# Fitting a nanobody to the acidic helices of Vdis_0933

An acidic protein surface poses a chemical problem: its carboxylates are well solvated, and a binder that covers them must make up for the water it displaces. The site here, on the UPF0147 protein Vdis_0933 from Thermoprotei, is a helical face where aspartate and glutamates lie among small polar and aliphatic side chains.

Target sequence: MFLYLIINDCSAKRSFLVVKNMSSRQTPGLSRDETDERIKQALYYLTRVVQDMGIPRNIRRAASEAVRVLMDPNMSPGLKASTVISILDEALADPNMPLFSRVIFWQVISLLEQIKDSV

Starting nanobody (VHH): QGQLVESGGGLVQPGGSLRLSCADAGDGIGTGSTAWYRQAPGKERELVARIYDTGYPNYADFVKGRFTISRDNAKSTLYLQMNSLKPEDTAMYYCARRTRRGGLLRTVYWGQGTRVTVSA

The two are predicted to dock like this:
Amino acid sequence: MFLYLIINDCSAKRSFLVVKNMSSRQTPGLSRDETDERIKQALYYLTRVVQDMGIPRNIRRAASEAVRVLMDPNMSPGLKASTVISILDEALADPNMPLFSRVIFWQVISLLEQIKDSV
Amino acid sequence: QGQLVESGGGLVQPGGSLRLSCADAGDGIGTGSTAWYRQAPGKERELVARIYDTGYPNYADFVKGRFTISRDNAKSTLYLQMNSLKPEDTAMYYCARRTRRGGLLRTVYWGQGTRVTVSA
């Protein structure tokens, strides 16, 4: 079971639902700022996993490797997203992974899928 | 399901080099993560190197700088170039691959292994 991303307000309403500069159904690709914000959010969640000693070492190592990829200046945002998704998918194959950390990894994957799919 | 076949092991002197190969008839090398593991007698199997489907490599701390993992997607073959070999590298080397189910990695396939012996 996957959690859905909760839509936030924008201009006293949810920001995701208000695409202020658009007059059509067409969904724009992510701007550079939106891409950077999603990478920063992913880093925030992954760093919390790295620092939580209640999470098994192999899961913390996967999070640490993902952080390293996201911070690599020689990788494009799309390659960062695809690579981190692959790292986290590998960790999710562990049947003993705690549910809490599994949910966090799914949330990070969801954030990064938008970068991977943008054109 | 593909089968993994390792080759390239053998007897080598300290400081020498070997190139291990792992062929996957199932075309899995480019579609998921693939890895080299090793197991010395009386020890647990340990990760040596992994390459993700994007081509990004990761190495165990003990082998960084001496070994290089790579792949050839057209041949569905994984490689491990091992340089500056030490007696401590003596082990059975295994190729491993995971398959995807619904976008998640699920099943691990192992090869039969190739023996590396580093001794004078």

Every structure here is computed, and every verdict on binding is a prediction from that modelled interface, not a measurement.

Target residues are always labelled as such, and all others belong to the nanobody. At the start, S33 in CDR1 hydrogen-bonds to target E90, which also forms salt bridges with R50 in CDR2 and R98 in CDR3. R100 pairs with target D89, while Y52, T54 and Y56 cover the neighbouring helical surface. Each variant is built on the best design so far, the incumbent, and its edits are kept only if it improves on that design.

## G103R

With G103R, the nanobody is more likely to bind, by the model. The CDR3 glycine only grazes target D89, whereas arginine forms salt bridges with both target D89 and target E113. Its long, positive side chain probably helps by spanning the two acids. This variant becomes the incumbent.

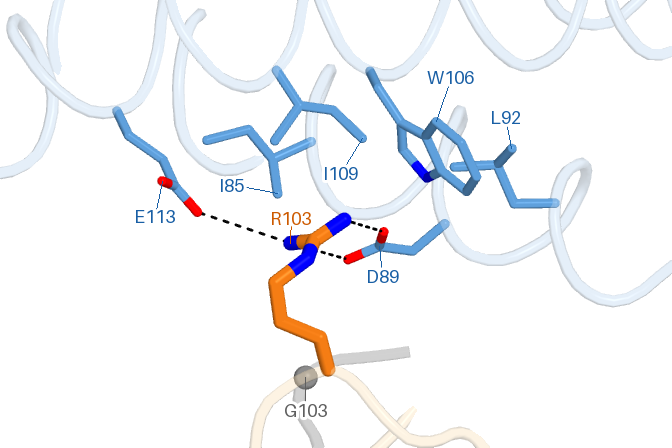
G103R is shown near target D89, I109 and E113, with the old residue in gray, the new one in orange and target residues in blue. These views use one predicted model apiece and draw its polar contacts as dashes; the text goes by what most predictions agree on, which may be fewer bonds.

## L105S

L105S makes binding less likely in the model. The CDR3 leucine rests against target A93, which serine hardly reaches. The loss of a small nonpolar contact is the probable cost, and leucine stays.

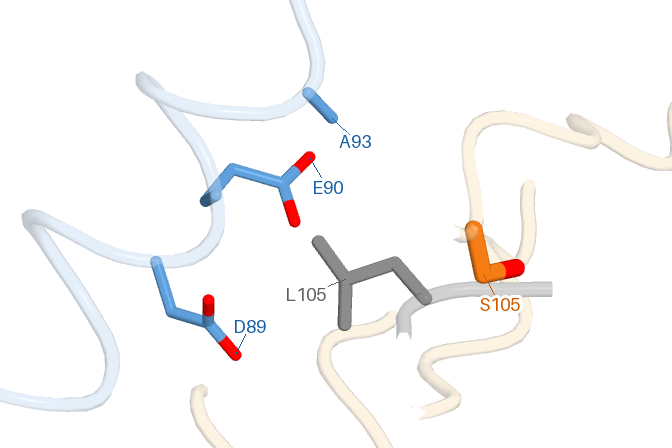
L105S is shown beside target D89, E90 and A93.

## T31S + L104G + R106Y

The model finds T31S + L104G + R106Y far more likely to bind. None of the old residues holds a steady contact with the target, and neither does the new S31 in CDR1. In CDR3, however, the backbone of G104 now hydrogen-bonds to target D89, while Y106 hydrogen-bonds to the same residue and lies against target D89 and E90.

Elsewhere, S33 gains a backbone hydrogen bond to target E90, and R50 lets go of that glutamate. Glycine may let the loop settle closer while tyrosine covers the acids, although this variant cannot apportion the credit. All three edits join G103R in the incumbent.

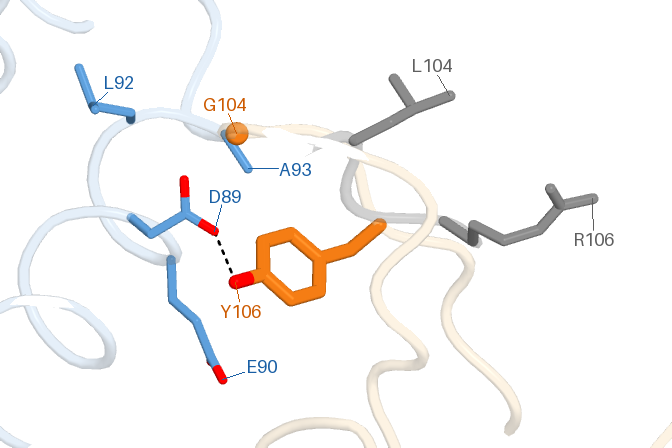
R106Y and L104G are shown with target D89, E90, L92 and A93.

## Y56Q + R98Y + R103H

Y56Q + R98Y + R103H is predicted to be far less likely to bind. Q56 keeps touching target T83 but exchanges target V69 for target M75 and L79. Y98 lies against target E90 without the former salt bridge, and H103 meets target W106 instead of pairing with target D89 and E113. Removing positive charge from this acidic patch plausibly outweighs the new packing.

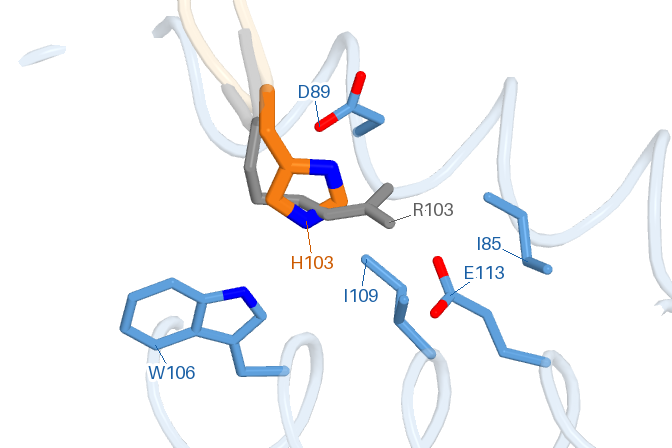
R103H is shown among target D89, W106, I109 and E113.

## G104E

G104E alone leaves the nanobody far less likely to bind, by the model. Glutamate finds no steady partner, and the backbone hydrogen bond to target D89 disappears. R103 also loses its salt bridge to target D89, and S33 its backbone bond to target E90, although R50 pairs with that glutamate again. Added bulk, charge repulsion or both may be displacing the loop.

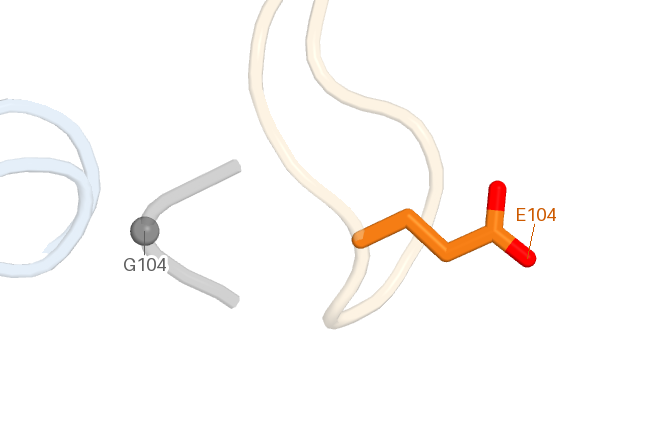
G104E is shown with the old binder laid onto the new pose and no target residue near enough to draw.

## G32R + S33N + Y52H

For G32R + S33N + Y52H, modelled binding is much less likely. In the incumbent, G32 brushes target E90, S33 hydrogen-bonds to it, and Y52 covers target S86, I87 and E90. The variant cannot be placed reliably on the target, so there are no new contacts to explain the result.

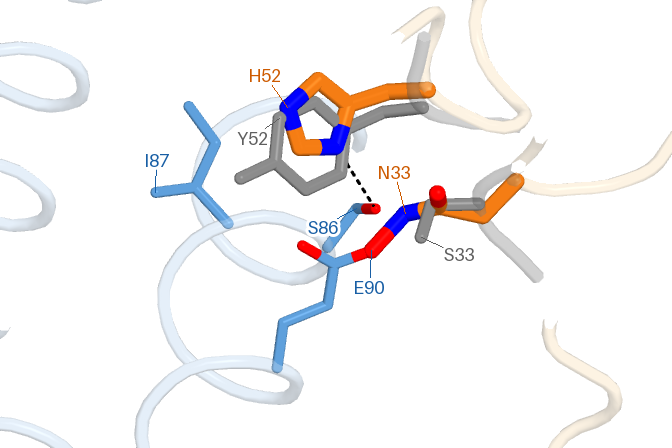
Y52H and S33N are shown with target S86, I87 and E90.

## S33L + Y56R + R98K

S33L + Y56R + R98K comes out far less likely to bind in the model. K98 preserves the salt bridge to target E90, R50 regains its own, and R56 adds one to target E65 while still touching target V69 and T83. L33, however, replaces serine's hydrogen bonds to target E90 with simple packing. Extra salt bridges apparently do not compensate for what these edits disturb.

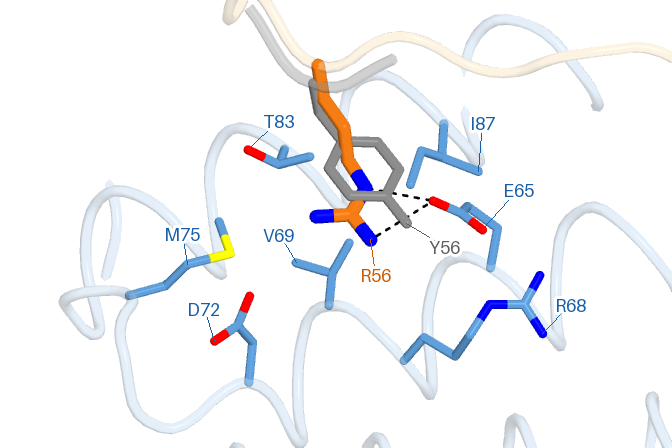
Y56R is shown near target E65, V69 and T83.

## Y106L

By the model, Y106L makes binding far less likely. Leucine touches target A93 instead of target D89 and E90, and it has no hydroxyl to offer the aspartate. The backbone bond from G104 to target D89 goes too. This single edit suggests that tyrosine both engages the target and steadies the nearby loop.

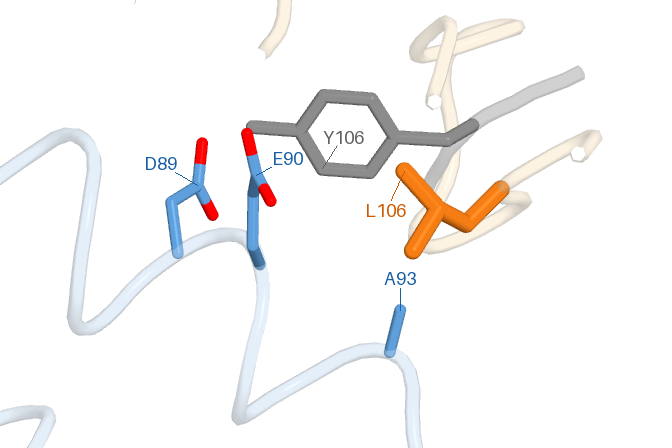
Y106L is shown beside target D89, E90 and A93.

## N58R + G104W + Y106H

The model rates N58R + G104W + Y106H much less likely to bind. In CDR2, asparagine's contact with target E65 gives way to an arginine close to the like-charged target R61. W104 leans on target W106, and H106 on target A93, but both positions lose their hydrogen bonds to target D89. S33 also loses its bonds to target E90. Repulsion and lost hydrogen bonding may both contribute.

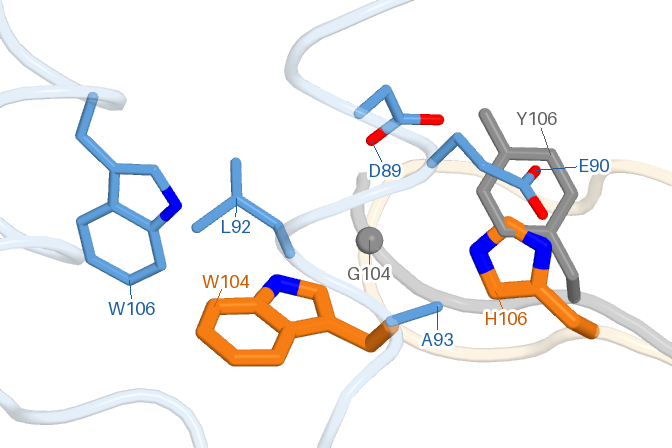
Y106H and G104W are shown with target D89, E90, A93 and W106.

## D53R + R103G + Y106R

With D53R + R103G + Y106R, predicted binding is far less likely. The edits replace D53, which hydrogen-bonds to target S86, along with two CDR3 partners of target D89. No dependable pose emerges, so what the new arginines do is unknown.

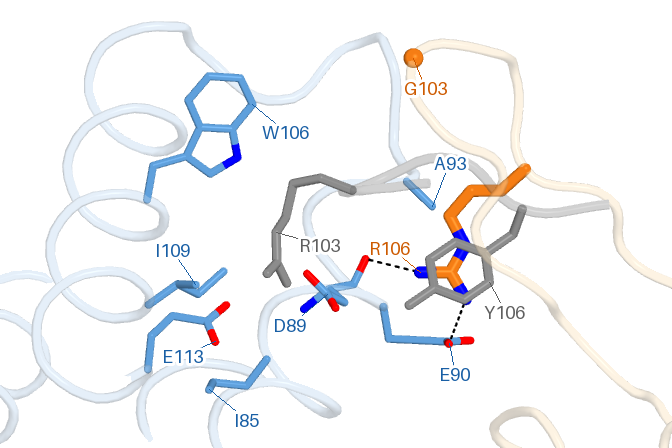
Y106R and R103G are shown near target D89, E90, I109 and E113.

## Y56K + R98N + G104L

Y56K + R98N + G104L is far less likely to bind, according to the model. It removes the ring lying on target V69 and T83, a charge paired with target E90, and the glycine bonded to target D89. Any of these could matter, but the new pose is too uncertain to say which.

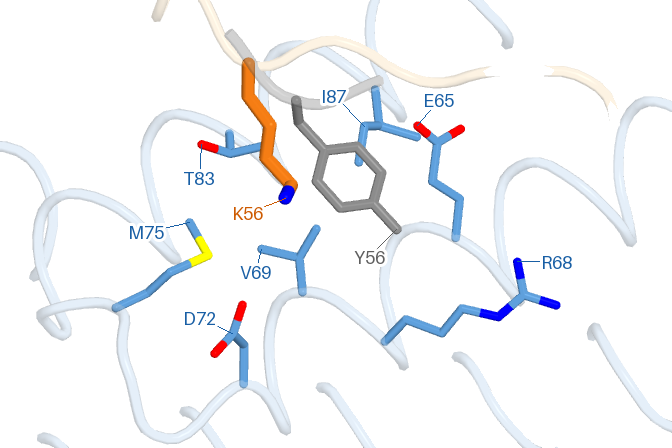
Y56K is shown with target E65, V69 and T83.

## R50Y

R50Y lowers the modelled likelihood of binding. R50 has no stable contact in the incumbent, whereas tyrosine hydrogen-bonds to target R61 and E65 and presses against the latter. N58 loses its own contact with target E65 in exchange. These contacts do not readily explain the decline.

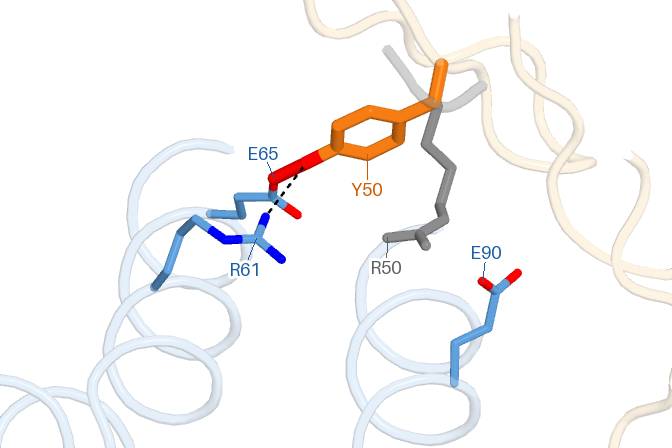
R50Y is shown beside target R61, E65 and E90.

## R100K

R100K is about as likely to bind as the incumbent, by the model. Lysine keeps the CDR3 salt bridge to target D89, which suggests that charge matters more here than the shape of the group carrying it. With no gain, R100 stays.

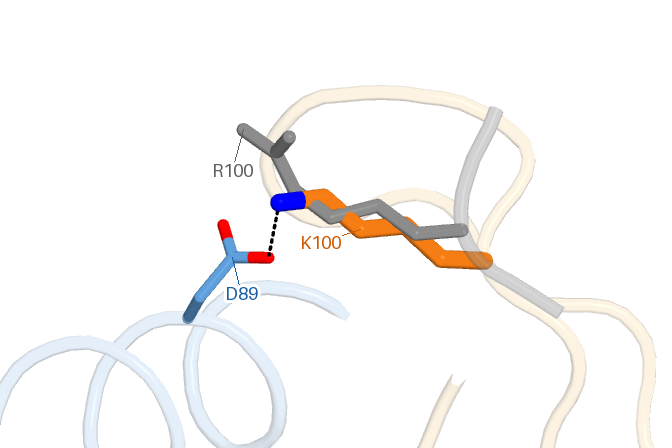
R100K is shown next to target D89.

## Y56R + R98S + G104K

The prediction for Y56R + R98S + G104K is that binding becomes much less likely. Serine cannot reproduce the salt bridge from R98 to target E90, and lysine adds bulk where G104 meets target D89. Arginine replaces the ring on target V69 and T83. Without a trustworthy pose, these remain only possible causes.

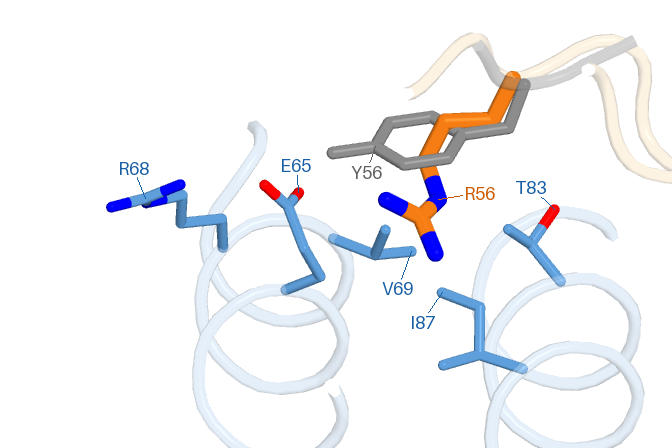
Y56R is shown near target E65, V69 and T83, with the variant laid onto the earlier design's pose.

## Y56F + R98I + Y106W

In the model, Y56F + R98I + Y106W is far less likely to bind. Positions 56 and 106 stay aromatic but lose their hydroxyls, and isoleucine cannot pair with target E90. The variant's placement is unresolved, so disrupted polar contacts with target D89 and E90 are a tentative explanation.

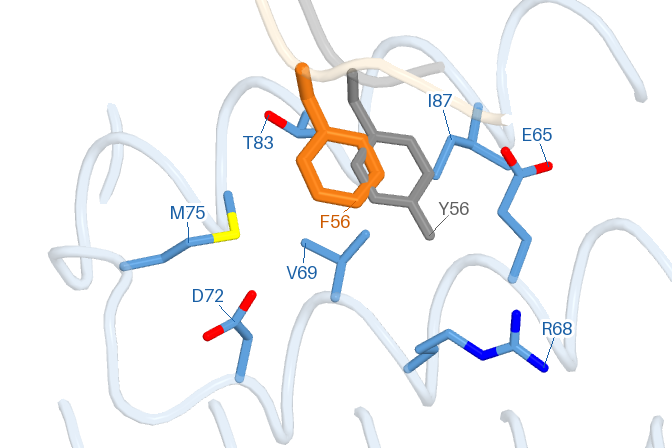
Y56F is shown among target E65, V69, T83 and I87.

## Y52F + Y59G + Y106R

Y52F + Y59G + Y106R sharply reduces the predicted likelihood of binding. Of the tyrosines replaced, Y52 covers target S86, I87 and E90, and Y106 bonds to target D89. Y59 has no lasting target contact, though glycine there might loosen CDR2. The model gives no reliable pose with which to separate these effects.

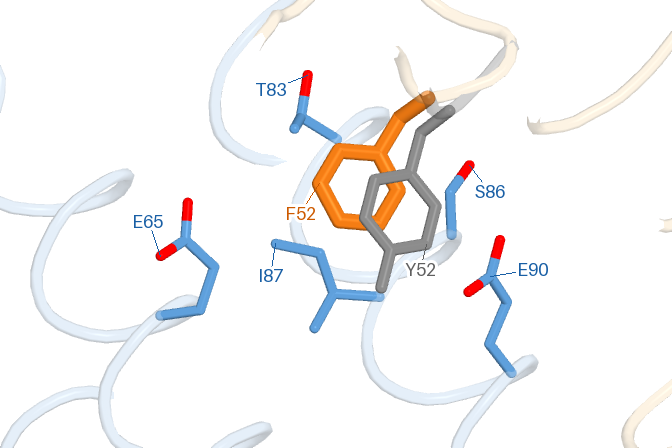
Y52F is shown with target S86, I87 and E90.

## G32R + Y56H + N58K

G32R + Y56H + N58K is much less likely to bind, by the model. R32 finds no steady partner, H56 retains contact with target V69 and T83 and hydrogen-bonds to target E65, and K58 pairs with target E90. R50 and Y52 also gain polar contacts with target E90, while S33 loses its hydrogen bonds to it. Which residues hold this glutamate may matter more than how many do.

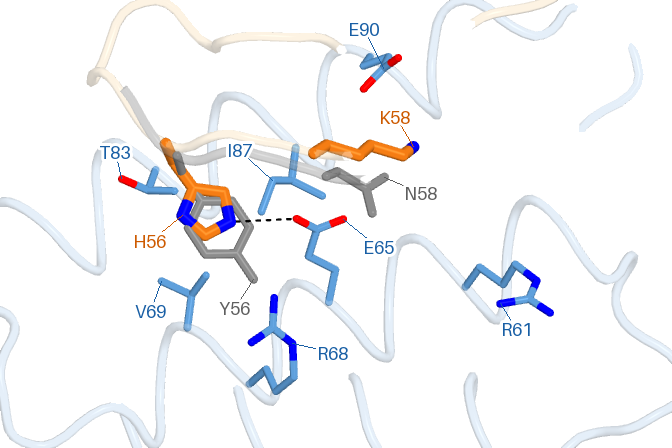
Y56H and N58K are shown near target E65, V69, T83 and E90.

## What the target wants from a binder

The best design overall carries T31S + G103R + L104G + R106Y. The model finds it far more likely to bind than the start, with moderate confidence in the interface.

Final nanobody: QGQLVESGGGLVQPGGSLRLSCADAGDGIGSGSTAWYRQAPGKERELVARIYDTGYPNYADFVKGRFTISRDNAKSTLYLQMNSLKPEDTAMYYCARRTRRGRGLYTVYWGQGTRVTVSA

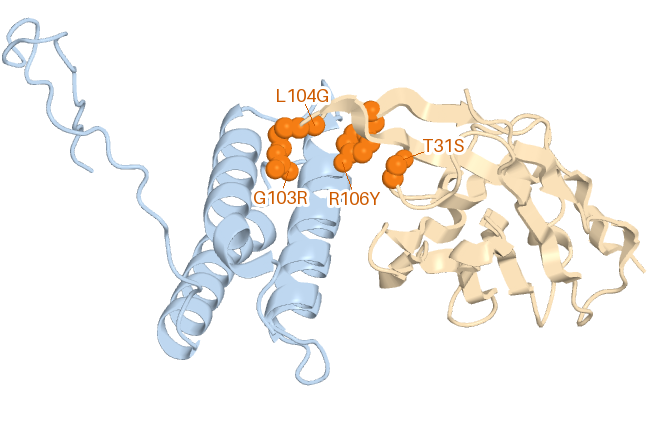
The final complex is shown with the target in pale blue, the binder in pale orange and the side chains that differ from the start as orange spheres.

The predictions favor a CDR3 that surrounds target D89 and E90 with both charges and hydrogen bonds. That means arginine at 103 to reach target D89 and E113, arginine or lysine at 100, glycine at 104 for the backbone contact, and tyrosine at 106.

The favored design also holds target E90 with a small hydroxyl side chain at 33 and a positive one at 98. In CDR2, the rings of Y52 and Y56 cover target I87 and V69 respectively, while D53 and T54 hydrogen-bond to target S86 and T83. These preferences are less certain, because none of these positions is edited alone.

The predictions argue against glutamate at 104, leucine at 106, serine at 105 and tyrosine at 50. More tentatively, they disfavor other large residues at 104, a positive charge beside target R61, and new salt bridges that come at the expense of the hydrogen bonds to target D89 and E90.